The target is a PH domain-containing protein from Poales, possibly one domain of it: MDGYHHHHHHHGGSGGGGYVTPGYAPPGARYDGGLPPQPTVRIFCKANENYSLAVRDGHVVLATANPNDDYQHWIKDMRHSTSVKDEEGYPAFALINKVTGQALKHSLGQSHPVRAVPYNPQVLDESVLWTESRDVGHGFRCIRMVNNIYLNFDAFHGDKDHGGVHDGTSLVLWKWCEGDNQRWKIERTTWWRFYSDLSPSMACYYMYAAAAALPE

The starting binder is a 124-residue nanobody: QVQLQESGGGLVQAGESLRLSCAASGGTSSIQAMGWFRQAPGKEREFVASIWVLIGSTYAMDFVKGRFTISRDNSKNTLYLQMNSLKPEDTAVYYCAAMLISGDIRKPENYDYWGQGTQVTVSS

Here is the predicted structure of the unmutated complex.
């Protein structure tokens, strides 16, 4: 019984996540002259999941959830995730608006709005890098500054004492206060609807690319 | 100044393919996005597909998904549009465009530089 081959130099697939060209294509996948659209994520706050993070008029807000509103779609850019981690060891990522190409940037501090700014992935800029915490209940996590995990995403005045999250609620950074307005979920877009008419090899390719764009 | 030169248009039969090219020259390091628009006779200019140059992500309209694919050769500053399964409804002048300041990638008013256009005609 030959159960072991000592050869298998893993080539260290250092490919990236949700970029123009996927970092990996499955065997047998072929399309003439190009690639299908990149997978995206949508971002929800536990305080009210009927709203999703969007860019509106240059501001980062929670908007009435609409999966067909591409301003609510983000590219989770993992190209720095192996080289940049937070102090707890979680991998860093950028969040890029699908429509505007802008990255979410660290605010000026607690209570100040998170901004959307031009993004250059070829330059390491930690001010556009975030990490997800461990699970803080039922699949929700904190989204924190990579270089200061004590400031995290906060739906401004989105707690019940301030009337909850509504259309137009601003995204700010705040210290962790255990509020539902600080608990977030990054959800992949539904891939199987895009892949229903594709060959099996192309469907595998898109599912692989989507997995590479997700945390962990 | 950025200059854009399209090529690859022509007359084809329905079901055939064409590949459009757009060579960018001049101050290309400031380009945030490049893309393709089209204009059929009597219609307004219509967004087709674009790419965020540095990020590499692409955006295409639903009416061309699965048929058209946008790509870019980083070493040549050249944008491509691979158009497969062409239909008579795809007949139009196709324009290459470049965006210097980030904005809604679908809106022609956000693009600062335009090529002269290349005609694509799809006969039935």
């Amino acid at each position: 019984m030959d159960g072991y081959h000592h050869h298998h130099h893993h080539h260290g697939g250092s490919g990236g996540g949700g970029y123009v060209t996927p970092g990996y294509a499955p065997p047998g996948a072929r399309y003439d002259g190009g690639l299908p659209p990149q997978p995206t994520v949508r971002i929800f706050c536990k305080a009210n999941e009927n709203y999703s993070l969007a860019v509106r008029d240059g501001h980062v807000v929670l908007a009435t959830a609409n999966p067909n509103d591409d301003y609510q779609h983000w590219i989770k850019d993992m190209r720095h995730s192996t080289s940049v981690k937070d102090e707890e060891g979680y991998p860093a990522f950028a969040l890029i608006n699908k429509v505007t190409g802008q990255a979410l940037k660290h605010s000026l501090g607690q209570s100040h709005p998170v901004r959307a700014v031009p993004y250059n992935p070829q330059v390491l800029d930690e001010s556009v890098l975030w990490t997800e915490s461990r699970d803080v209940g039922h699949g929700f996590r904190c989204i924190r500054m990579v270089n200061n995990i004590y400031l995290n995403f906060d739906a401004f005045h989105g707690d019940k004492d301030h009337g909850g999250v509504h259309d137009g609620t601003s995204l700010v950074l705040w210290k962790w206060c255990e509020g539902d307005n600080q608990r977030w979920k990054i959800e992949r877009t539904t891939w199987w609807r895009f892949y229903s008419d594709l060959s099996p090899s192309m469907a595998c390719y898109y599912m692989y690319a989507a997995a590479a764009a997700l945390p962990e | 100044q950025v200059q854009l030169q399209e090529s690859g248009g022509g007359l084809v039969q329905a079901g055939e393919s064409l590949r459009l090219s757009c060579a960018a020259s001049g101050g290309t390091s400031s380009i945030q996005a490049m893309g393709w628009f089209r204009q059929a006779p009597g219609k307004e200019r219509e967004f087709v597909a674009s790419i965020w140059v540095l990020i590499g992500s692409t955006y295409a309209m639903d009416f061309v998904k699965g048929r058209f694919t946008i790509s870019r050769d980083n070493s040549k500053n050249t944008l491509y549009l691979q158009m497969n399964s062409l239909k008579p409804e795809d007949t139009a002048v196709y324009y290459c465009a470049a965006m210097l300041i980030s904005g809604d990638i679908r809106k022609p008013e956000n693009y600062d530089y335009w090529g002269q256009g290349t005609q694509v005609t799809v006969s039935s």

The site consists largely of loops, including target K98 to T100, D70 and Y71, and P118 to Q122, with strand residues such as I75 and G101. The nanobody meets it mainly through CDR2 and CDR3. Numbering runs sequentially along each chain and follows no antibody scheme. All structures and effects described here come from computational prediction, not measurement. Each step modifies the baseline, the best design so far.

## Step 1: I55V and Y59G

Binder I55 rests against target G101 and Y119, and its backbone hydrogen-bonds to R79. Binder Y59 hydrogen-bonds to target D70 and lies against K98. With both replaced, the modelled interaction gets much weaker, and no reliable pose emerges. Lost packing surface is a plausible cause, at either position or both.

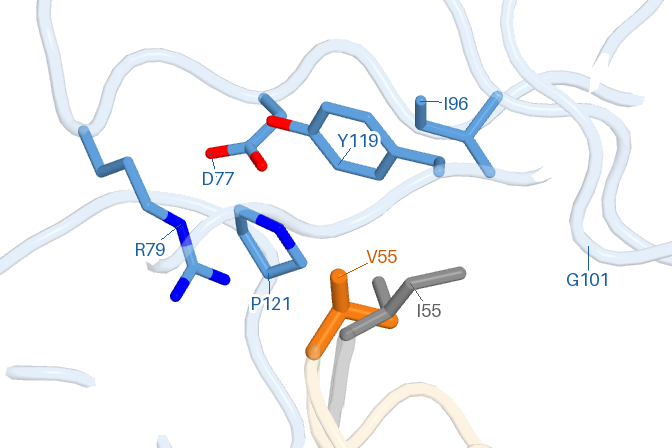
I55V near target R79, G101 and Y119, with the old side chain gray, the new one orange and target residues blue. Here and below, any dashes link polar atoms that lie close in one sampled model; the text counts only contacts that most of the models share.

## Step 2: S57L and G103D

Binder S57 only grazes target I75, as binder G103 does target V99 and T100. The modelled interaction gets stronger, and both replacements enter the baseline. In a shifted pose, L57 packs against target I75 and binder D73 meets target Y31, while D103 stays peripheral. The hydrophobic leucine-isoleucine pairing may help, but its effect is not isolated.

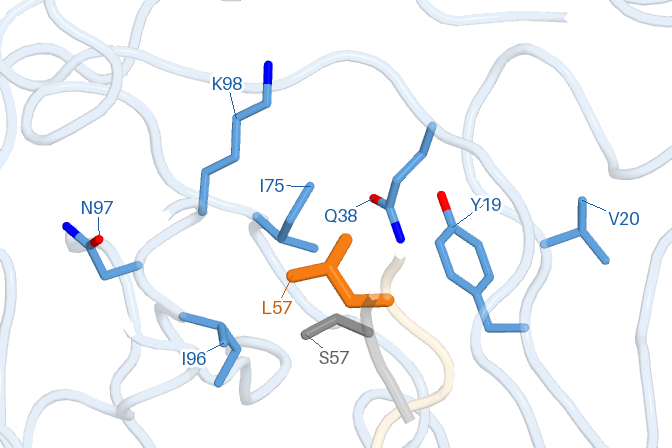
S57L beside target Q38, I75 and I96.

## Step 3: L54V and Y59D

Binder L54 lies against target N120 and P121, and binder Y59 spans target D70 and K98. The modelled interaction is about unchanged, so the baseline stays. V54 moves to target P121 and Q122, while D59 forms a salt bridge with target K98 close to the like-charged D70. Attraction and repulsion may roughly cancel.

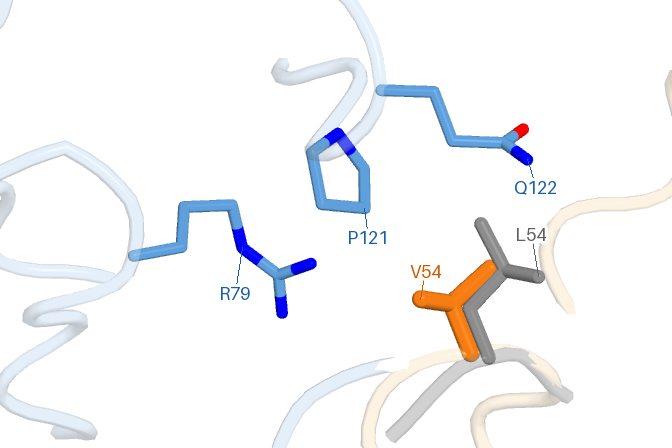
L54V near target R79, P121 and Q122.

## Step 4: L57F and I105F

Binder L57 contacts target I75, and binder I105 shares a backbone hydrogen bond with target V99. Phenylalanine at both positions makes the modelled interaction much weaker. The nanobody has no dependable placement, perhaps because one or both rings are too bulky.

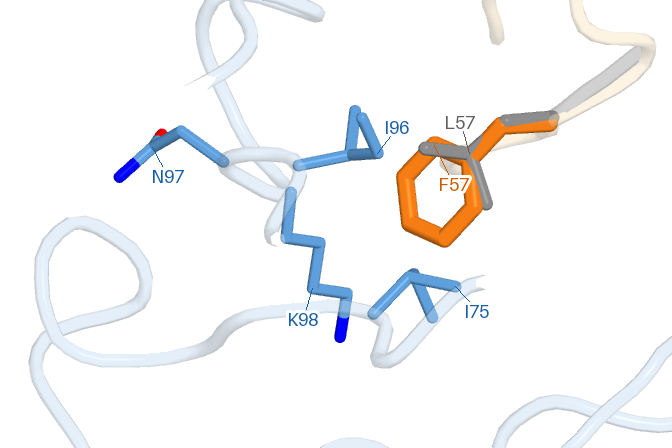
L57F beside target I75, I96 and K98.

## Step 5: G56V and R106N

Binder G56 brushes target G34 and L35, while binder R106 leans on target V99. The modelled interaction becomes far weaker, leaving the pose uncertain. Asparagine may be too short to replace arginine's packing. Valine could also strain the loop, though the pair cannot establish that.

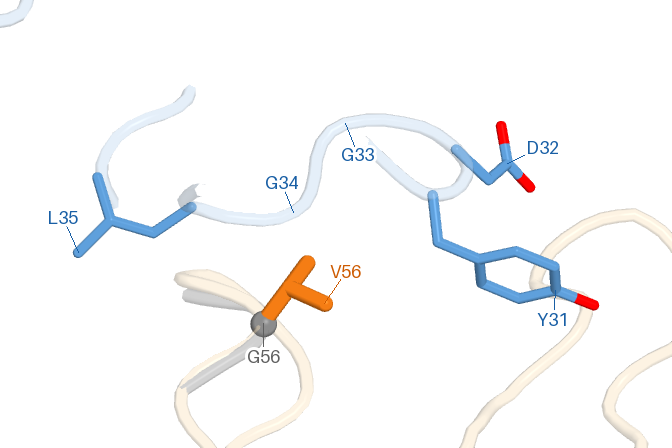
G56V near target Y31, G34 and L35.

## Step 6: I55V and Y59K

Binder I55 now makes a backbone hydrogen bond with target L35 and still touches G101 and Y119. Binder Y59 holds target D70 and K98. A much weaker modelled interaction follows, without a trustworthy pose. The I55V shared with step 1 is suspect, but both variants also lose the tyrosine.

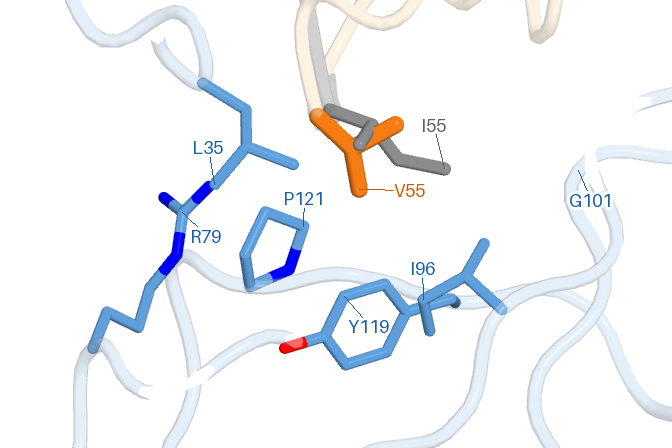
I55V among target L35, G101 and Y119.

## Step 7: L54F and D103T

Binder L54 sits on target N120 and P121, and binder D103 skims target V99 and T100. Together the replacements strengthen the modelled interaction and are carried forward. The pose shifts, with F54 keeping the same partners and T103 gaining a backbone-to-backbone hydrogen bond with target T100. Either that bond or the broad aromatic face against proline could contribute.

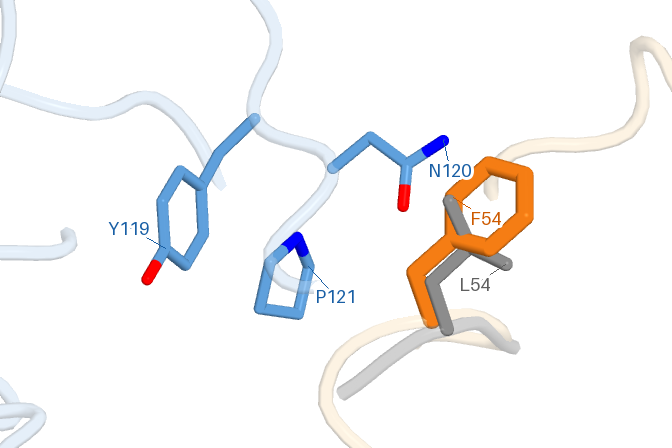
L54F beside target Y119, N120 and P121.

## Step 8: G56Y, Y59K and D104W

Binder G56 has no lasting contact, Y59 bonds to target D70, and binder D104 hydrogen-bonds to target Y71 while touching V99. The modelled interaction gets much weaker. The nanobody adopts a different pose, with K59 in a salt bridge to target E87 and W104 against target V146 and N147. Losing the bonds to target D70 and Y71 may undo the original arrangement.

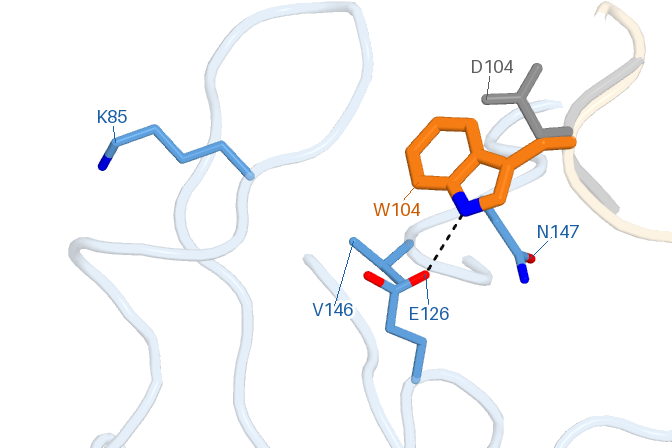
D104W with target E126, V146 and N147.

## Step 9: I51L, F54V and Y59Q

Binder I51 makes no consistent contact, F54 covers target N120 and P121, and Y59 engages target D70 and K98. Here the modelled interaction weakens sharply. V54 reaches only target P121, and Q59 scarcely meets the tyrosine's former partners. Removing both rings probably leaves too little packing, with no salt bridge to compensate as it may in step 3.

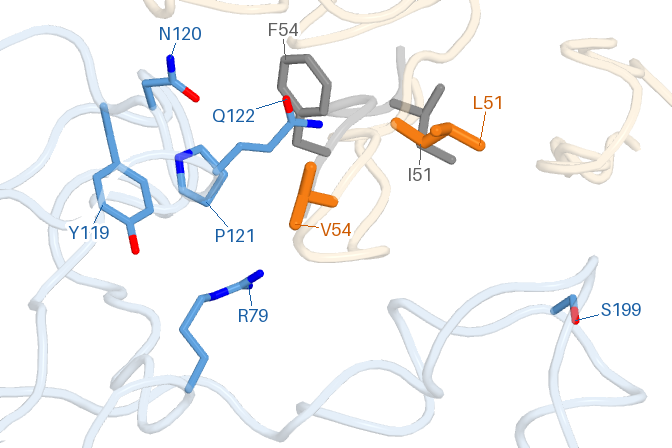
F54V and I51L, with target Y119, N120 and P121.

## Step 10: G56T, T58Q and I105L

Binder G56 lacks a steady partner, T58 grazes target Q38, and I105 pairs with the backbone of target V99. The modelled interaction holds about level, and the baseline is retained. L105 preserves the backbone bond and T56 packs against target L35, while binder D104 loses its packing on target V99. Gains and losses appear to balance, and glycine is evidently not obligatory at position 56.

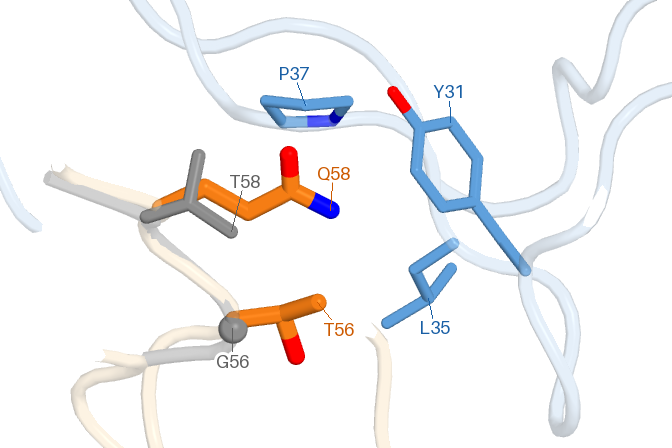
T58Q and G56T near target Y31, L35 and P37.

## Step 11: T58Q and I105L

Binder T58, near target Q38, and I105, bonded to target V99, are replaced as before, but G56 stays. The modelled interaction gets weaker. The backbone bond survives, Q58 only brushes target L35, and D104 again loses its packing on target V99. Since only G56T separates this variant from the previous one, threonine appears to offset the pair's cost, possibly through its contact with target L35.

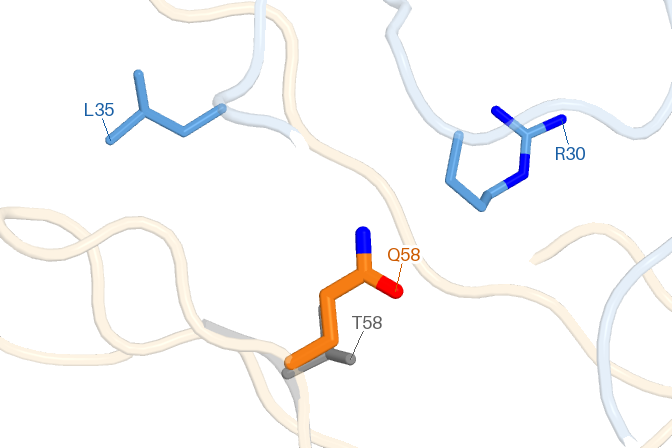
T58Q near target R30 and L35.

## Step 12: L57Y and S102Y

Binder L57 lies against target Q38 and I75, and the backbone of binder S102 hydrogen-bonds to target Q102. With two tyrosines, the modelled interaction is far weaker and the pose unresolved. As in step 4, a ring at position 57 may crowd the site, although each case includes a second enlargement.

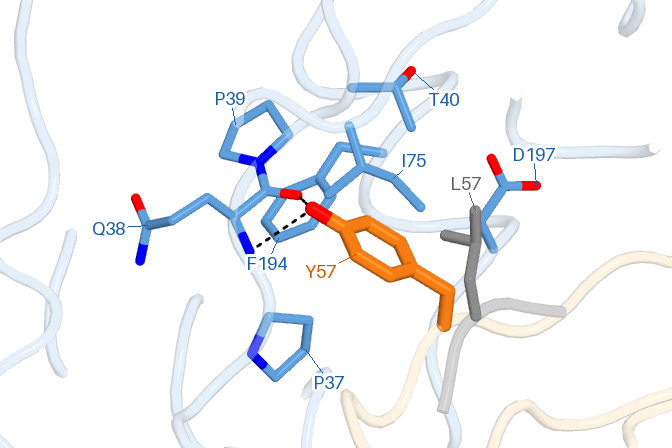
L57Y among target Q38, I75 and F194.

## Step 13: F54L and I55T

Binder F54 contacts target N120 and P121, and binder I55 contacts target Y119. The pair weakens the modelled interaction greatly. L54 keeps only target N120, T55 touches target Y119 and P121, and binder W52 loses its hydrogen bond to the backbone of target K98. Earlier baselines accommodate L54, so suspicion falls more on the smaller, polar threonine.

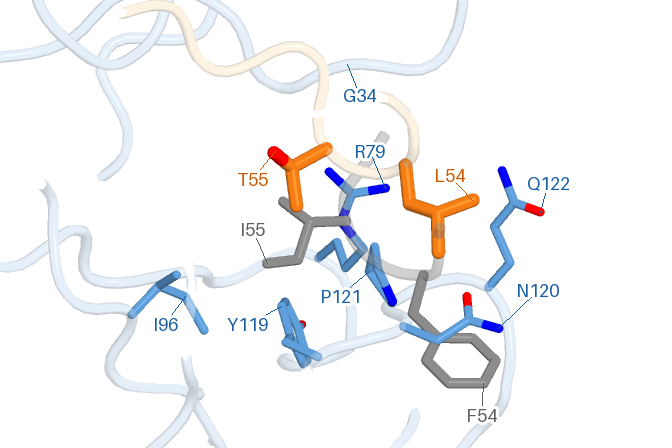
I55T and F54L beside target Y119, N120 and P121.

## Step 14: S102T and T103D

Binder S102 and T103 hydrogen-bond through their backbones to target Q102 and T100, respectively. The strength of the modelled interaction changes little, and neither replacement is kept. Binder T102 bonds to target Q102 and packs against it and P118, while D103 loses the backbone bond. That bond is either of modest value or offset by the new contacts.

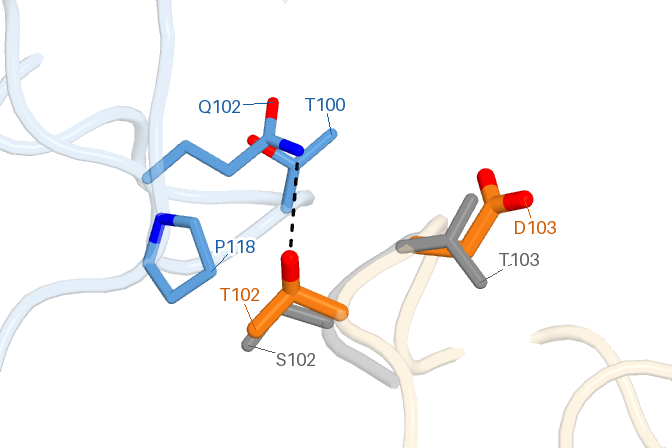
S102T and T103D near target T100, Q102 and P118.

## Step 15: Q32S, L57S and K107R

Binder Q32, in CDR1, skims target P118 and Y119, L57 rests on target Q38 and I75, and binder K107 has no regular partner. The modelled interaction stays comparable, and the baseline stands. S57 hardly reaches target I75, but binder I55 picks up that contact in a shifted pose. This may explain why leucine is dispensable here.

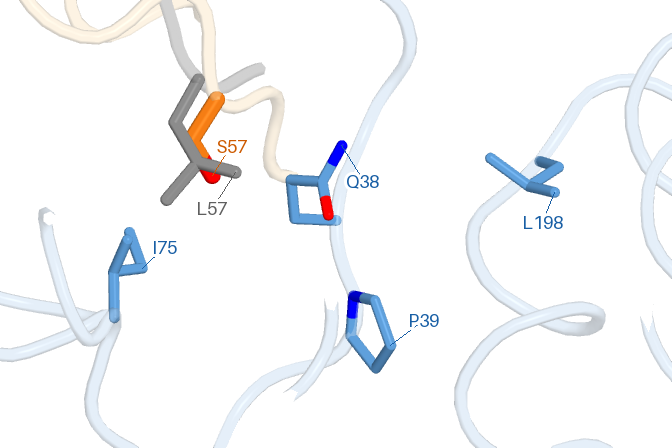
L57S near target Q38, P39 and I75.

## Step 16: L100T, I101E and T103I

Binder L100 and I101 make no sustained contact, while T103 bonds to the backbone of target T100. The modelled interaction gets stronger, and all three replacements join the baseline. Binder T100 and E101 still lack steady partners, I103 only grazes target V99 and T100, and the backbone of binder I55 regains its bond to target R79. The contacts do not readily explain the gain, which may be an indirect effect of CDR3 shape.

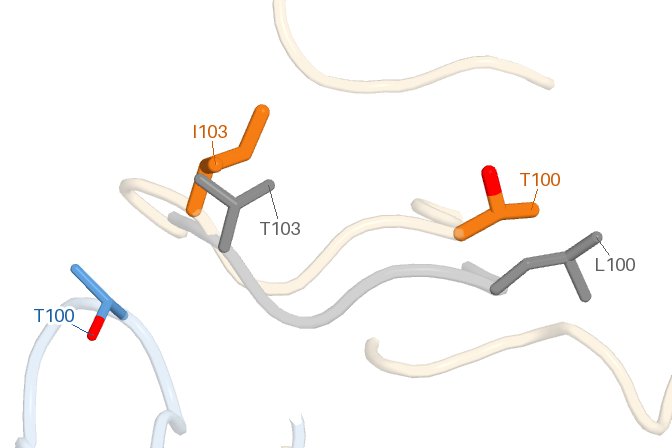
T103I and L100T in the binder, with target T100.

## Step 17: L57S and D104N

Binder L57 touches target I75, and binder D104 bonds to target Y71 and lies against V99. This time the modelled interaction gets much weaker. N104 keeps the aspartate's contacts, but S57 scarcely meets target I75, binder I55 loses target R79 and G101, and binder R106 leaves target V99. Because L57S is tolerated in step 15, the lost charge may matter, although the baseline has also changed.

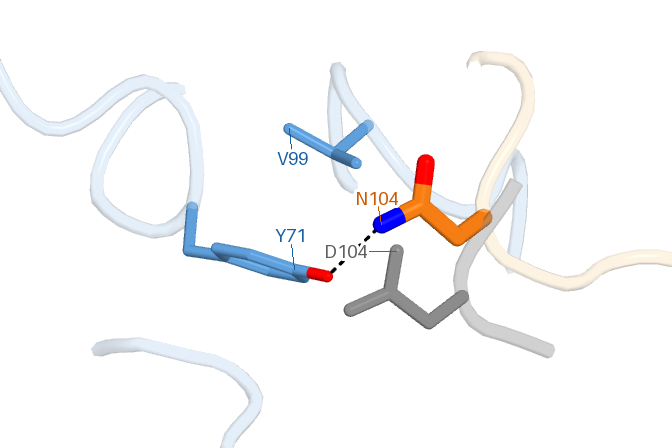
D104N beside target Y71 and V99.

## Step 18: W52I and L57N

Binder W52 hydrogen-bonds to the backbone of target K98 and covers target T100 and G101, while L57 meets target I75. The result is a much weaker modelled interaction with no credible pose. Isoleucine has neither the indole's hydrogen-bond donor nor its flat surface, and asparagine is a poor match for a hydrophobic partner, so either could be responsible.

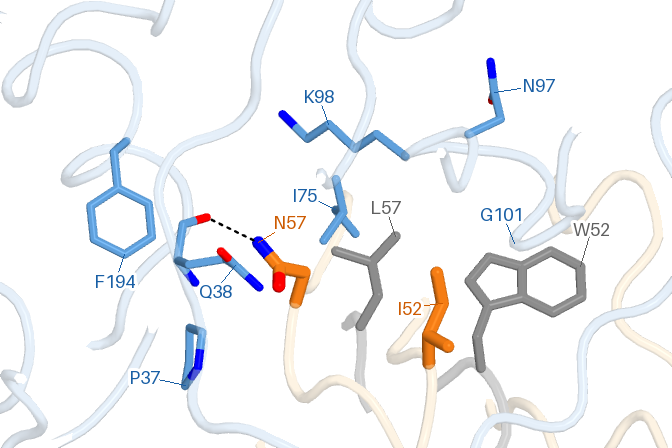
W52I and L57N near target I75, K98 and G101.

## The resulting design

The best design overall comes from step 16: QVQLQESGGGLVQAGESLRLSCAASGGTSSIQAMGWFRQAPGKEREFVASIWVFIGLTYAMDFVKGRFTISRDNSKNTLYLQMNSLKPEDTAVYYCAAMTESIDIRKPENYDYWGQGTQVTVSS

It differs from the start by L54F, S57L, L100T, I101E and G103I. Its modelled interaction is much stronger than the starting nanobody's, and its interface is predicted with confidence.

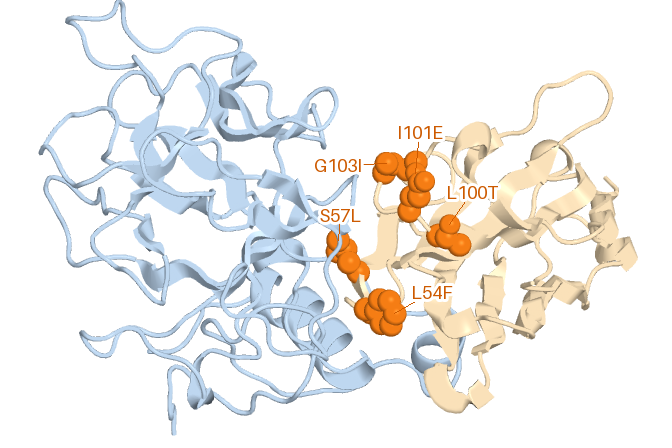
The final complex, with the target pale blue, the binder pale orange and side chains that differ from the start as orange spheres.

In CDR2, the predictions favor aromatic and aliphatic side chains supported by hydrogen bonds. Binder W52 bonds to the backbone of target K98, F54 lies against target N120, I55 packs against target G101 and Y119, and Y59 spans target D70 and K98. Leucine at binder position 57 suits target I75, although serine can serve in some settings.

In CDR3, they favor a small residue at position 102 beside target Q102, aspartate at 104 facing target Y71, and the backbone of I105 and side chain of R106 against target V99. Binder position 103 accepts varied chemistry, and positions 100 and 101 can be polar.

The predictions disfavor variants that shrink binder W52 or I55, put rings at 57, 102 or 105, or give up D104 or R106. Replacing Y59 also fares badly, except in the variant whose aspartate pairs with target K98. Each of these warnings rests on combined replacements, so it is firmer for the combination than for any single residue.